# Editing a minibinder against a DUF6950 protein

The target is a DUF6950 domain-containing protein from Methylobacterium.

Target sequence: MTDLAAYLRRAAGEPFAWGSADCALFMSGWVLARRGVDPAASLRGRYRCHLGAARHIRRLGGMEAMGRRLALGAGLSVTTDPQPGDIGLVRDPAAGPLFAIRTALGWAAKGPTGIALGAFPVIVAWSV

Starting binder: SRRLEYLAELRRLFKAAKNVVVLIVPSESPEFPGGYRVSFDTDTPSNRALQELLDEARRELSKKDFDRLQKEFANSIYDKVDQ

Predicted complex (target, then binder):
């Protein structure tokens, strides 16, 4: 499954779940599908609630530090010109930092209610 | 048809809008499998205008046509994510 549209439709049908279908694993599942490497392999299934996710984020130094570590481990390079299919850490005024997938229409992020797609300021992005 | 007019206007406003965030949620209705619920969940004038248009369509269309409108709009977004 390397088609971005097909991935997003599949991910939209998957209920949100910490440790299996959250914003980090939504983004990481796309990298796995496209490159065959799971940036979140060490985290998948290792937490099952918000508090558990927060502990891993804190242990790794925050969302940006975690993102940089996971992307480096997956062999991904930083980009300042993200293209459809790339990934990133973006900022939502209400929800704060979100891991997301770049699309031609903006950034797609998976949250508890579904997929939000739109223009979000970029903290850092990686070429996939 | 009124559904197609609403679809065209939603697409026009979405294309023209700035800082719009659309929320796309799979439908859980057994009566309309494979459908989507759409909303515009920010506090900007562009999102409010889009949400108001969607709310009008909900009132003015049959349930079937409104469900179809949302599915068509969501699919038009998904069809363009790689373009």
């Amino acid at each position: 499954m390397t088609d971005l549209a097909a991935y997003l439709r599949r991910a939209a049908g998957e209920p949100f779940a910490w440790g299996s279908a959250d914003c980090a694993l939504f983004m990481s599942g796309w990298v796995l599908a496209r490159r065959g490497v799971d940036p979140a392999a060490s985290l998948r299934g290792r937490y099952r609630c918000h508090l558990g996710a927060a502990r891993h984020i804190r242990r790794l130094g925050g969302m940006e530090a975690m993102g940089r570590r996971l992307a480096l481990g997956a062999g991904l390079s930083v980009t300042t010109d993200p293209q459809p299919g790339d990934i990133g850490l973006v900022r939502d005024p209400a929800a704060g930092p979100l891991f997301a997938i770049r699309t031609a229409l903006g950034w797609a992020a998976k949250g508890p209610t579904g997929i939000a797609l739109g223009a979000f300021p970029v903290i850092v992005a990686w070429s996939v | 048809s009124r559904r197609l007019e609403y679809l065209a206007e939603l697409r026009r406003l979405f294309k023209a809008a700035k800082n719009v965030v659309v929320l796309i949620v799979p439908s859980e209705s057994p009566e309309f499998p494979g459908g989507y619920r759409v909303s515009f969940d920010t506090d900007t004038p562009s999102n409010r205008a889009l949400q108001e248009l969607l709310d009008e369509a909900r009132r003015e269309l049959s349930k079937k046509d409104f469900d179809r409108l949302q599915k068509e709009f969501a699919n038009s977004i998904y069809d363009k994510v790689d373009q």

Nothing here is measured in a lab: every structure and outcome is a computed prediction.

## Asp82→Ile and Gln83→Leu

Are Asp82→Ile and Gln83→Leu together predicted to help or hurt?

Result: They hurt badly. In the parent, meaning the best design so far, Asp82 in the binder's tail lies near the like-charged target Asp3, and Gln83 grazes target Ala104. Removing that repulsion might seem useful, but with two hydrophobic residues at its end the binder has no reliable modelled placement. Neither edit can be blamed alone, and both are dropped.

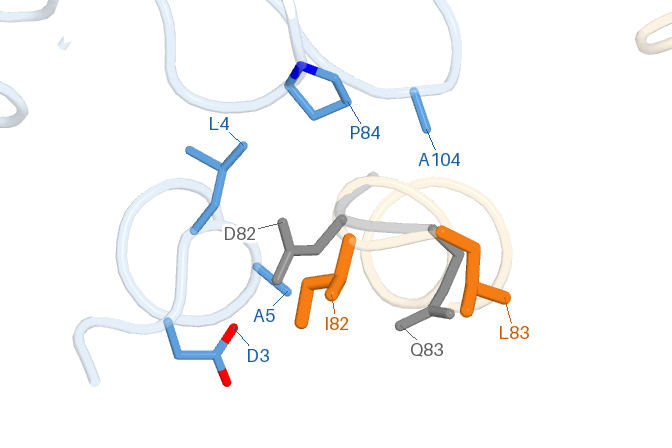
Asp82→Ile and Gln83→Leu, with old side chains in gray, new ones in orange, and target residues including Asp3 and Ala104 in blue. In every panel, a dashed line is a polar contact in that particular model; only those that persist from model to model count as bonds in the text.

## Asp79→Leu

If the binder carried Asp79→Leu, would its predicted binding get stronger?

Result: No, it would be expected to weaken. Asp79, in the binder's third helix, forms a salt bridge with target Arg9. Leucine has no charge to offer arginine, which may be why this variant cannot be placed with confidence. Asp79 stays.

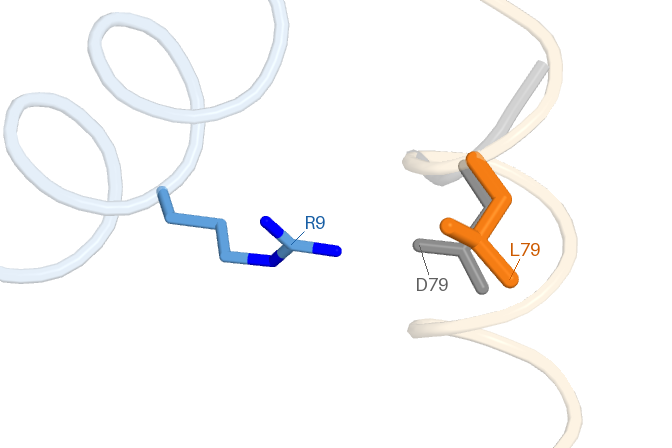
Asp79→Leu beside target Arg9.

## Val25→Gly and Val81→His

Is this binder improved by Val25→Gly with Val81→His?

Result: It appears not; predicted binding worsens. Val25, on the binder's first strand, rests against target Thr113. Val81, in its third helix, nestles among target Leu4, Ala5, Leu8 and Thr103 and shares a backbone hydrogen bond with Ala104. The variant's position on the target is uncertain, and this comparison alone cannot separate the edits. The pair is set aside.

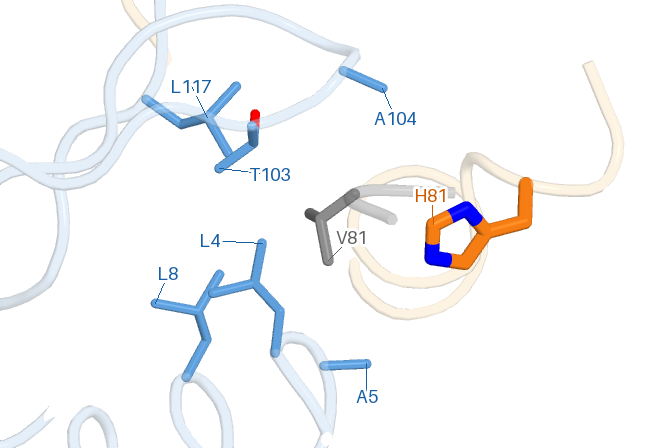
Val81→His, laid onto the parent's pose, with target Leu4, Ala5, Leu8, Thr103 and Ala104.

## Val25→Gly

Will Val25→Gly alone let the binder engage the target more strongly?

Result: Yes, far more strongly in the prediction. Glycine gives up valine's packing against target Thr113 and only skims Ala12, Thr113 and Gly114, while binder Pro26 loses its packing against target Ala12. In exchange, binder Tyr36 settles against that alanine and hydrogen-bonds to the backbone of target Arg9, and binder Arg37 bonds to the backbone of target Thr113.

Removing a branched side chain plausibly lets the surfaces fit together better. The outcome also points to His81 as the liability in the previous pair. This variant becomes the parent.

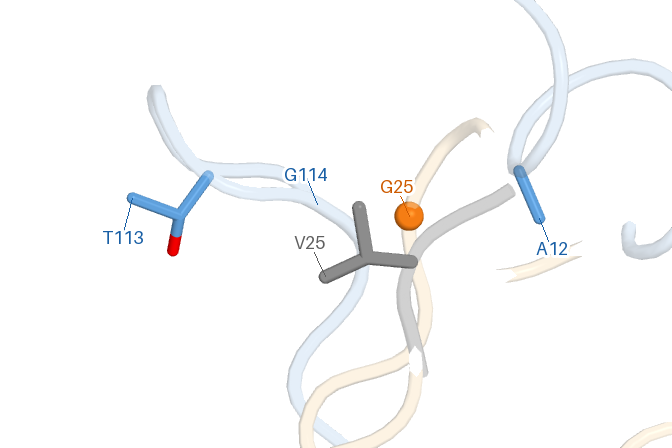
Val25→Gly with target Ala12, Thr113 and Gly114.

## Val20→Ile and Gln83→Leu

Do Val20→Ile and Gln83→Leu help or hurt predicted binding?

Result: They hurt. Binder loop residue 20 brushes target Leu117, Gly118 and Ala119 both before and after, and residue 83 keeps its marginal contact with target Ala104. The contacts do not explain the decline, and neither edit is kept.

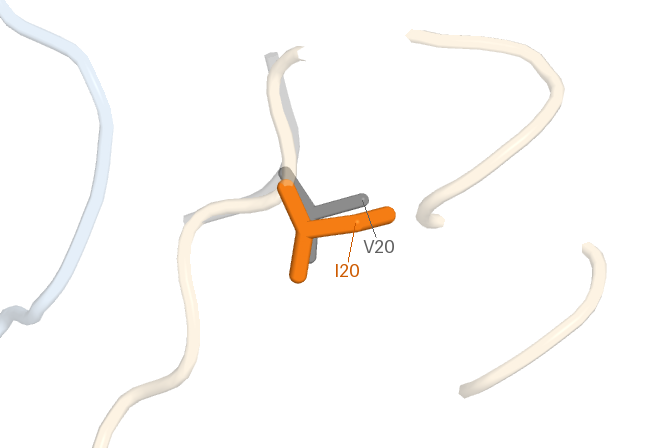
Val20→Ile, with no target residue close enough to draw.

## Pro26→Ser and Asp79→Glu

If the binder carried Pro26→Ser and Asp79→Glu, would its modelled binding get stronger?

Result: No, it is predicted to weaken instead. The parent's Pro26 lies against target Gly13, whereas serine only grazes Ala12. Glu79 keeps the negative charge but loses the salt bridge to target Arg9, suggesting that side-chain length matters too. Binder Tyr36 loses its hold on target Arg9 and Ala12, and binder Tyr78 also leaves Ala12. Either edit could be responsible, and the parent stands.

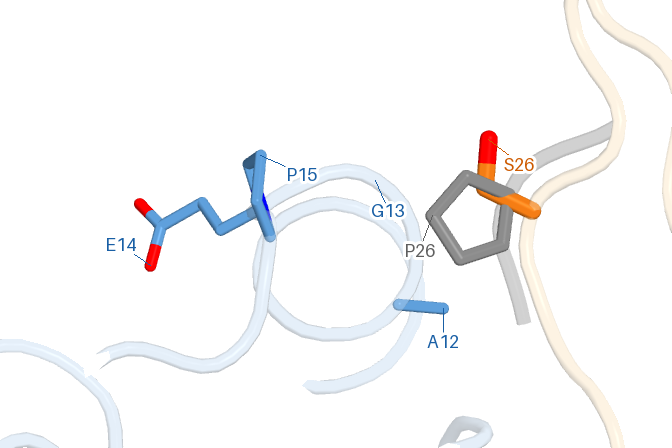
Pro26→Ser with target Ala12, Gly13, Glu14 and Pro15.

## Ala8→Glu

Is this binder improved by Ala8→Glu?

Result: It appears not; computed binding worsens. Position 8, in the binder's first helix, makes no lasting target contact with either side chain. An effect on the binder's own fold is possible, but the interface offers no explanation. Alanine stays.

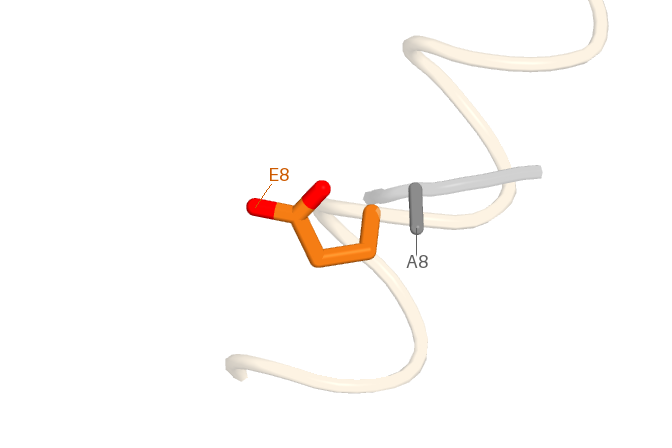
Ala8→Glu, with no target residue near enough to show.

## Lys80→Met

Will Lys80→Met let the binder engage the target more strongly?

Result: No, about as strongly, by prediction. From the binder's third helix, both side chains lean on target Leu105, so lysine's hydrocarbon stem probably already does what methionine can. A new backbone hydrogen bond between binder Asn75 and target Arg9 brings no evident benefit, and the edit is not kept.

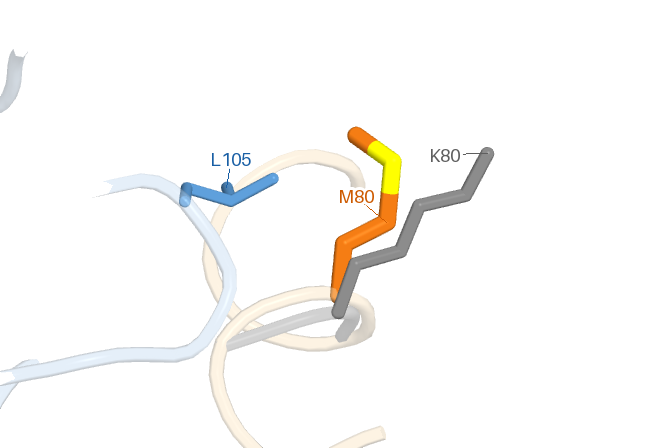
Lys80→Met beside target Leu105.

## Ile24→Trp

Is Ile24→Trp expected to help or hurt?

Result: It hurts greatly. This residue on the binder's first strand keeps its backbone hydrogen bond with target Ile115, and tryptophan adds packing against target Leu117. However, binder Tyr36 loses its contacts with target Arg9 and Ala12, and binder Tyr78 comes away from Ala12. The large ring may disturb the surrounding fit. Ile24 remains.

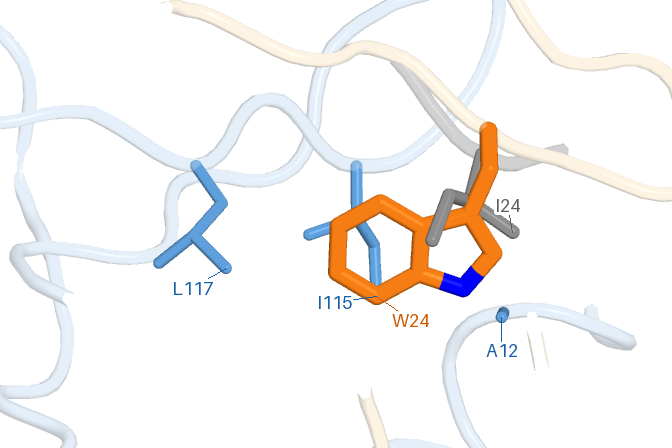
Ile24→Trp with target Ala12, Ile115 and Leu117.

## Ile77→Trp

If the binder carried Ile77→Trp, would its predicted binding get stronger?

Result: No, it would be expected to weaken sharply. Ile77, in the parent's third helix, only just reaches target Leu105 and Leu117. Tryptophan presses against both, and against target Leu8. The chemistry suits these leucines, so the likely difficulty is size: more hydrophobic contact need not mean a better fit. The edit is dropped.

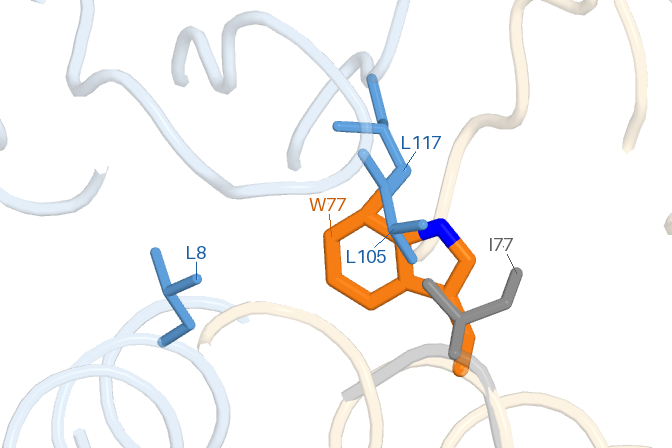
Ile77→Trp with target Leu8, Leu105 and Leu117.

## Val22→Ile

Is this binder improved by Val22→Ile?

Result: It appears not; predicted binding hardly changes. Both residues are branched, hydrophobic and well suited to a strand, and both meet target Leu117 through packing and a backbone hydrogen bond. Elsewhere, binder Asn75 gains a hydrogen bond to target Arg9 while binder Arg37 loses one to target Thr113. The parent keeps valine.

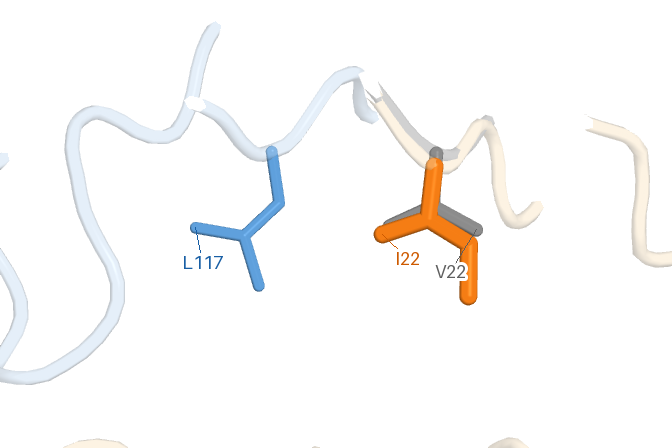
Val22→Ile beside target Leu117.

## Gly25→Ala

Will Gly25→Ala let the binder engage the target more strongly?

Result: No, about as strongly in the model. Alanine lightly touches target Thr113 and Gly114. Binder Val20 gains a backbone hydrogen bond with target Ala119, and binder Val21 gains packing against target Ala116 and Gly118. These may offset the contacts lost by binder Pro26 with target Gly13 and by binder Tyr36 with target Arg9 and Ala12. A methyl group seems tolerable where valine is costly, but glycine stays.

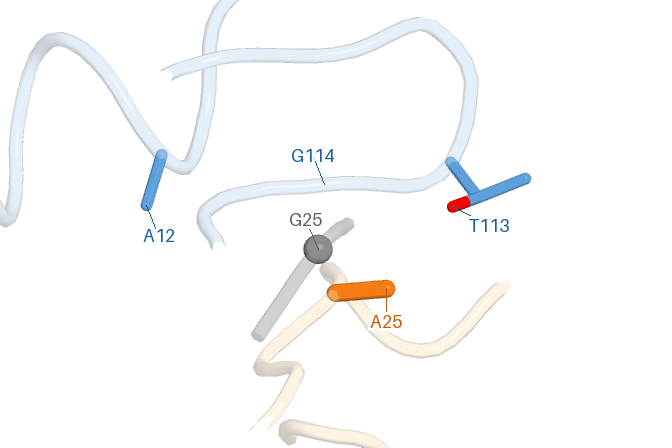
Gly25→Ala with target Ala12, Thr113 and Gly114.

## Asn19→Leu and Val81→Gln

Do Asn19→Leu and Val81→Gln help or hurt modelled binding?

Result: They hurt severely, leaving no dependable pose. Binder Asn19 is a loop residue that merely brushes target Ala119, whereas Val81 occupies the largely nonpolar patch of target Leu4, Ala5, Leu8 and Thr103. Putting a polar amide there is the likelier problem, echoing His81, although neither replacement is tested alone. Both edits are discarded.

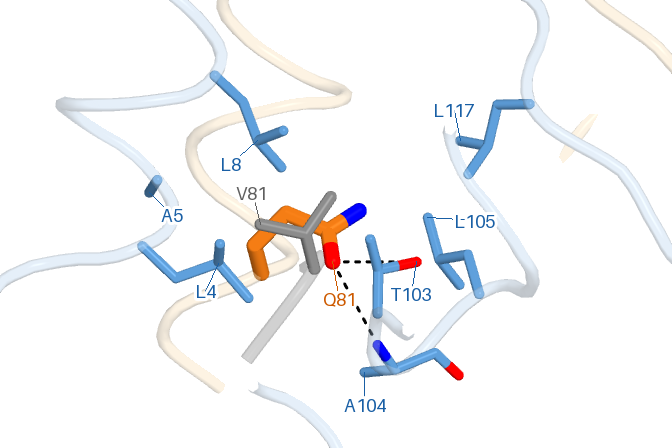
Val81→Gln with target residues including Leu4, Ala5, Leu8 and Thr103.

## Val22→Lys

If the binder carried Val22→Lys, would its computed binding get stronger?

Result: No, it is predicted to become much weaker. The strand pairing slips by one residue: binder Val21 takes over the backbone bond with target Leu117, and binder Leu23 bonds with target Ile115. These two binder residues lose their packing against target Phe120 and Ala116, respectively, and binder Tyr36 loses its bond to target Arg9. Lysine itself only skims target Thr113 and Ile115. Its charge probably sits poorly against Leu117, and Val22 is retained.

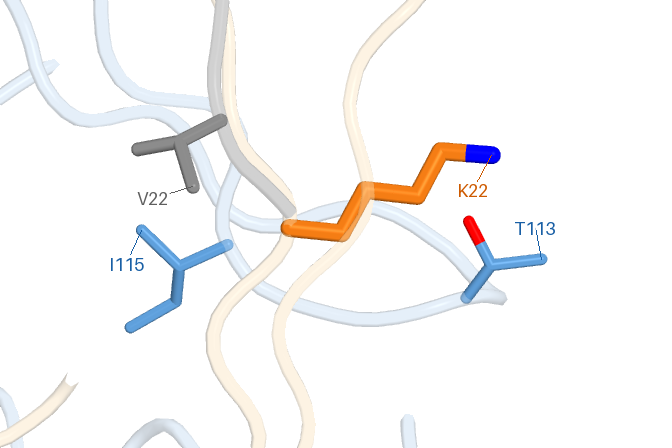
Val22→Lys, with the parent laid onto the new pose, near target Thr113 and Ile115.

## Asp79→Ile

Is this binder improved by Asp79→Ile?

Result: It appears not; predicted binding worsens. The salt bridge with target Arg9 disappears, and isoleucine finds no stable contact to replace it. Together with the leucine and glutamate variants, this suggests a preference for a short acidic side chain. Aspartate stays.

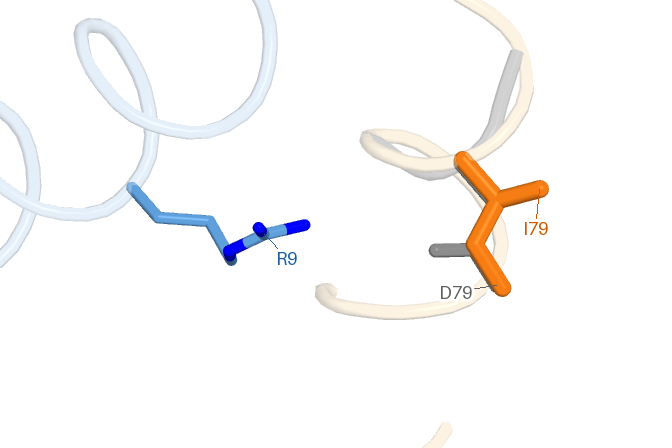
Asp79→Ile with target Arg9.

## Leu23→His

Will Leu23→His let the binder engage the target more strongly?

Result: Yes, the prediction is for much stronger engagement. On the binder's first strand, histidine rests against target Ala116 just as leucine does, so the contacts do not explain the gain. A ring that can both pack and hydrogen-bond may suit a site near the polar target Thr113. This variant becomes the parent.

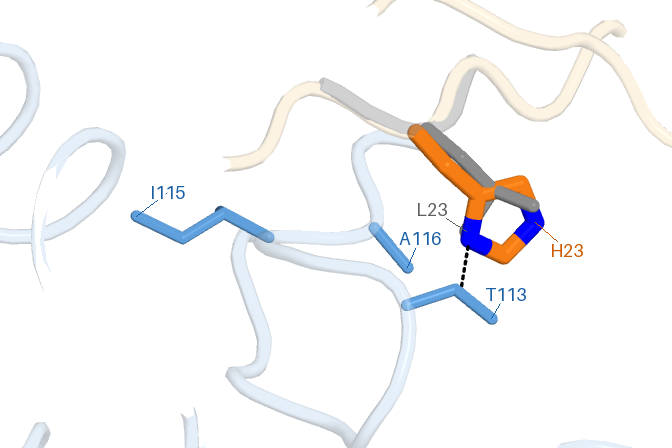
Leu23→His with target Thr113, Ile115 and Ala116.

## Asn47→Gly

Does Asn47→Gly help or hurt predicted binding?

Result: Neither. Position 47, in the binder's second helix, has no persistent target contact before or after. Glycine often destabilizes helices, but no cost is apparent here. The parent is unchanged.

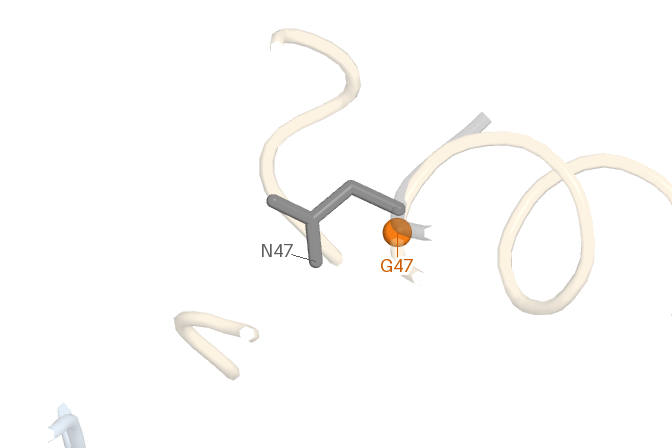
Asn47→Gly, with no target residue within drawing range.

## Asn47→Gly and Tyr78→Leu

If the binder carried both Asn47→Gly and Tyr78→Leu, would its modelled binding get stronger?

Result: Yes, it is predicted to strengthen. Leu78, in the binder's third helix, keeps tyrosine's packing against target Leu8 and Arg9 but not Ala12. The gain comes despite binder Asp41 moving near the like-charged target Asp92. Since Asn47→Gly is neutral alone and still makes no steady contact, Tyr78→Leu probably deserves the credit, perhaps because a smaller nonpolar side chain fits the target helix better. Both edits are carried forward.

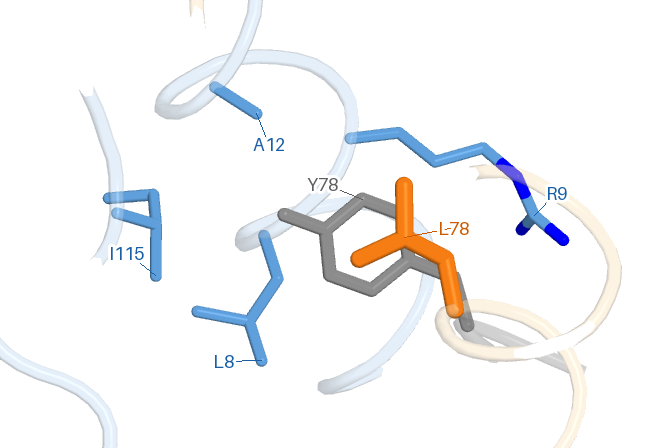
Tyr78→Leu with target Leu8, Arg9, Ala12 and Ile115.

## Val21→Ile

Is this binder improved by Val21→Ile?

Result: It appears not; predicted binding stays about level. From a binder loop, Val21 already lies against target Ala116 and Phe120. Isoleucine extends that contact to target Leu117 and Gly118 without clear benefit, suggesting that valine is large enough. The edit is not kept.

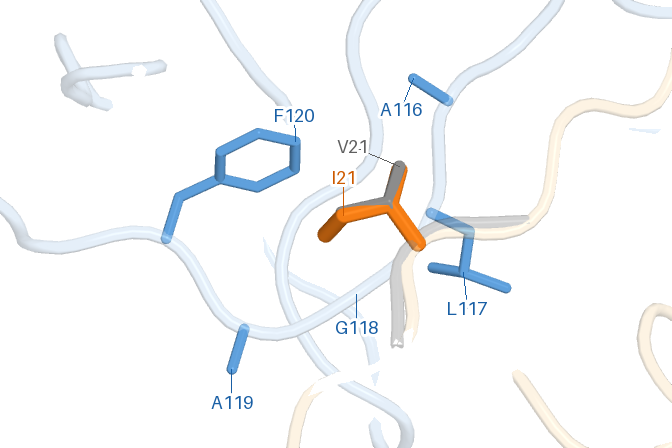
Val21→Ile with target residues Ala116 through Phe120.

## The best design

The best design carries Leu23→His, Val25→Gly, Asn47→Gly and Tyr78→Leu. It ranks far above the start, and its interface is predicted with confidence.

Final sequence: SRRLEYLAELRRLFKAAKNVVVHIGPSESPEFPGGYRVSFDTDTPSGRALQELLDEARRELSKKDFDRLQKEFANSILDKVDQ

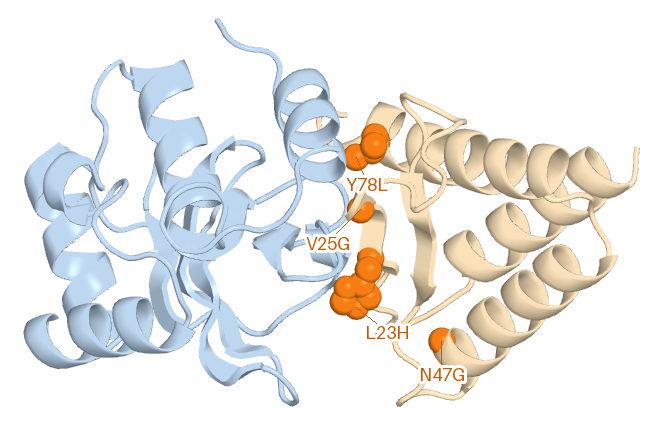
The final complex, with the target pale blue, the binder pale orange, and side chains that differ from the start as orange spheres.

## What this target wants from a binder

The predictions favor a binder strand paired with the target's strand, with backbone bonds from binder Val22 and Ile24 to target Leu117 and Ile115. Valine or isoleucine suits binder positions 21 and 22. Histidine is preferred over leucine at 23, and in the final model it also hydrogen-bonds to target Thr113. Position 25 does best with something as small as glycine or alanine.

In the binder's third helix, the predictions favor leucine at 78 against target Leu8 and Arg9, aspartate at 79 for the salt bridge with Arg9, and, on less direct evidence, a compact nonpolar valine at 81 among target Leu4, Ala5, Leu8 and Thr103. Either lysine or methionine at 80 can cover target Leu105.

They disfavor lysine at binder position 22, tryptophan at 24 or 77, valine at 25, hydrophobic replacements for Asp79 and, probably, polar residues at 81. On this target, a side chain of fitting size appears to matter more than extra contact.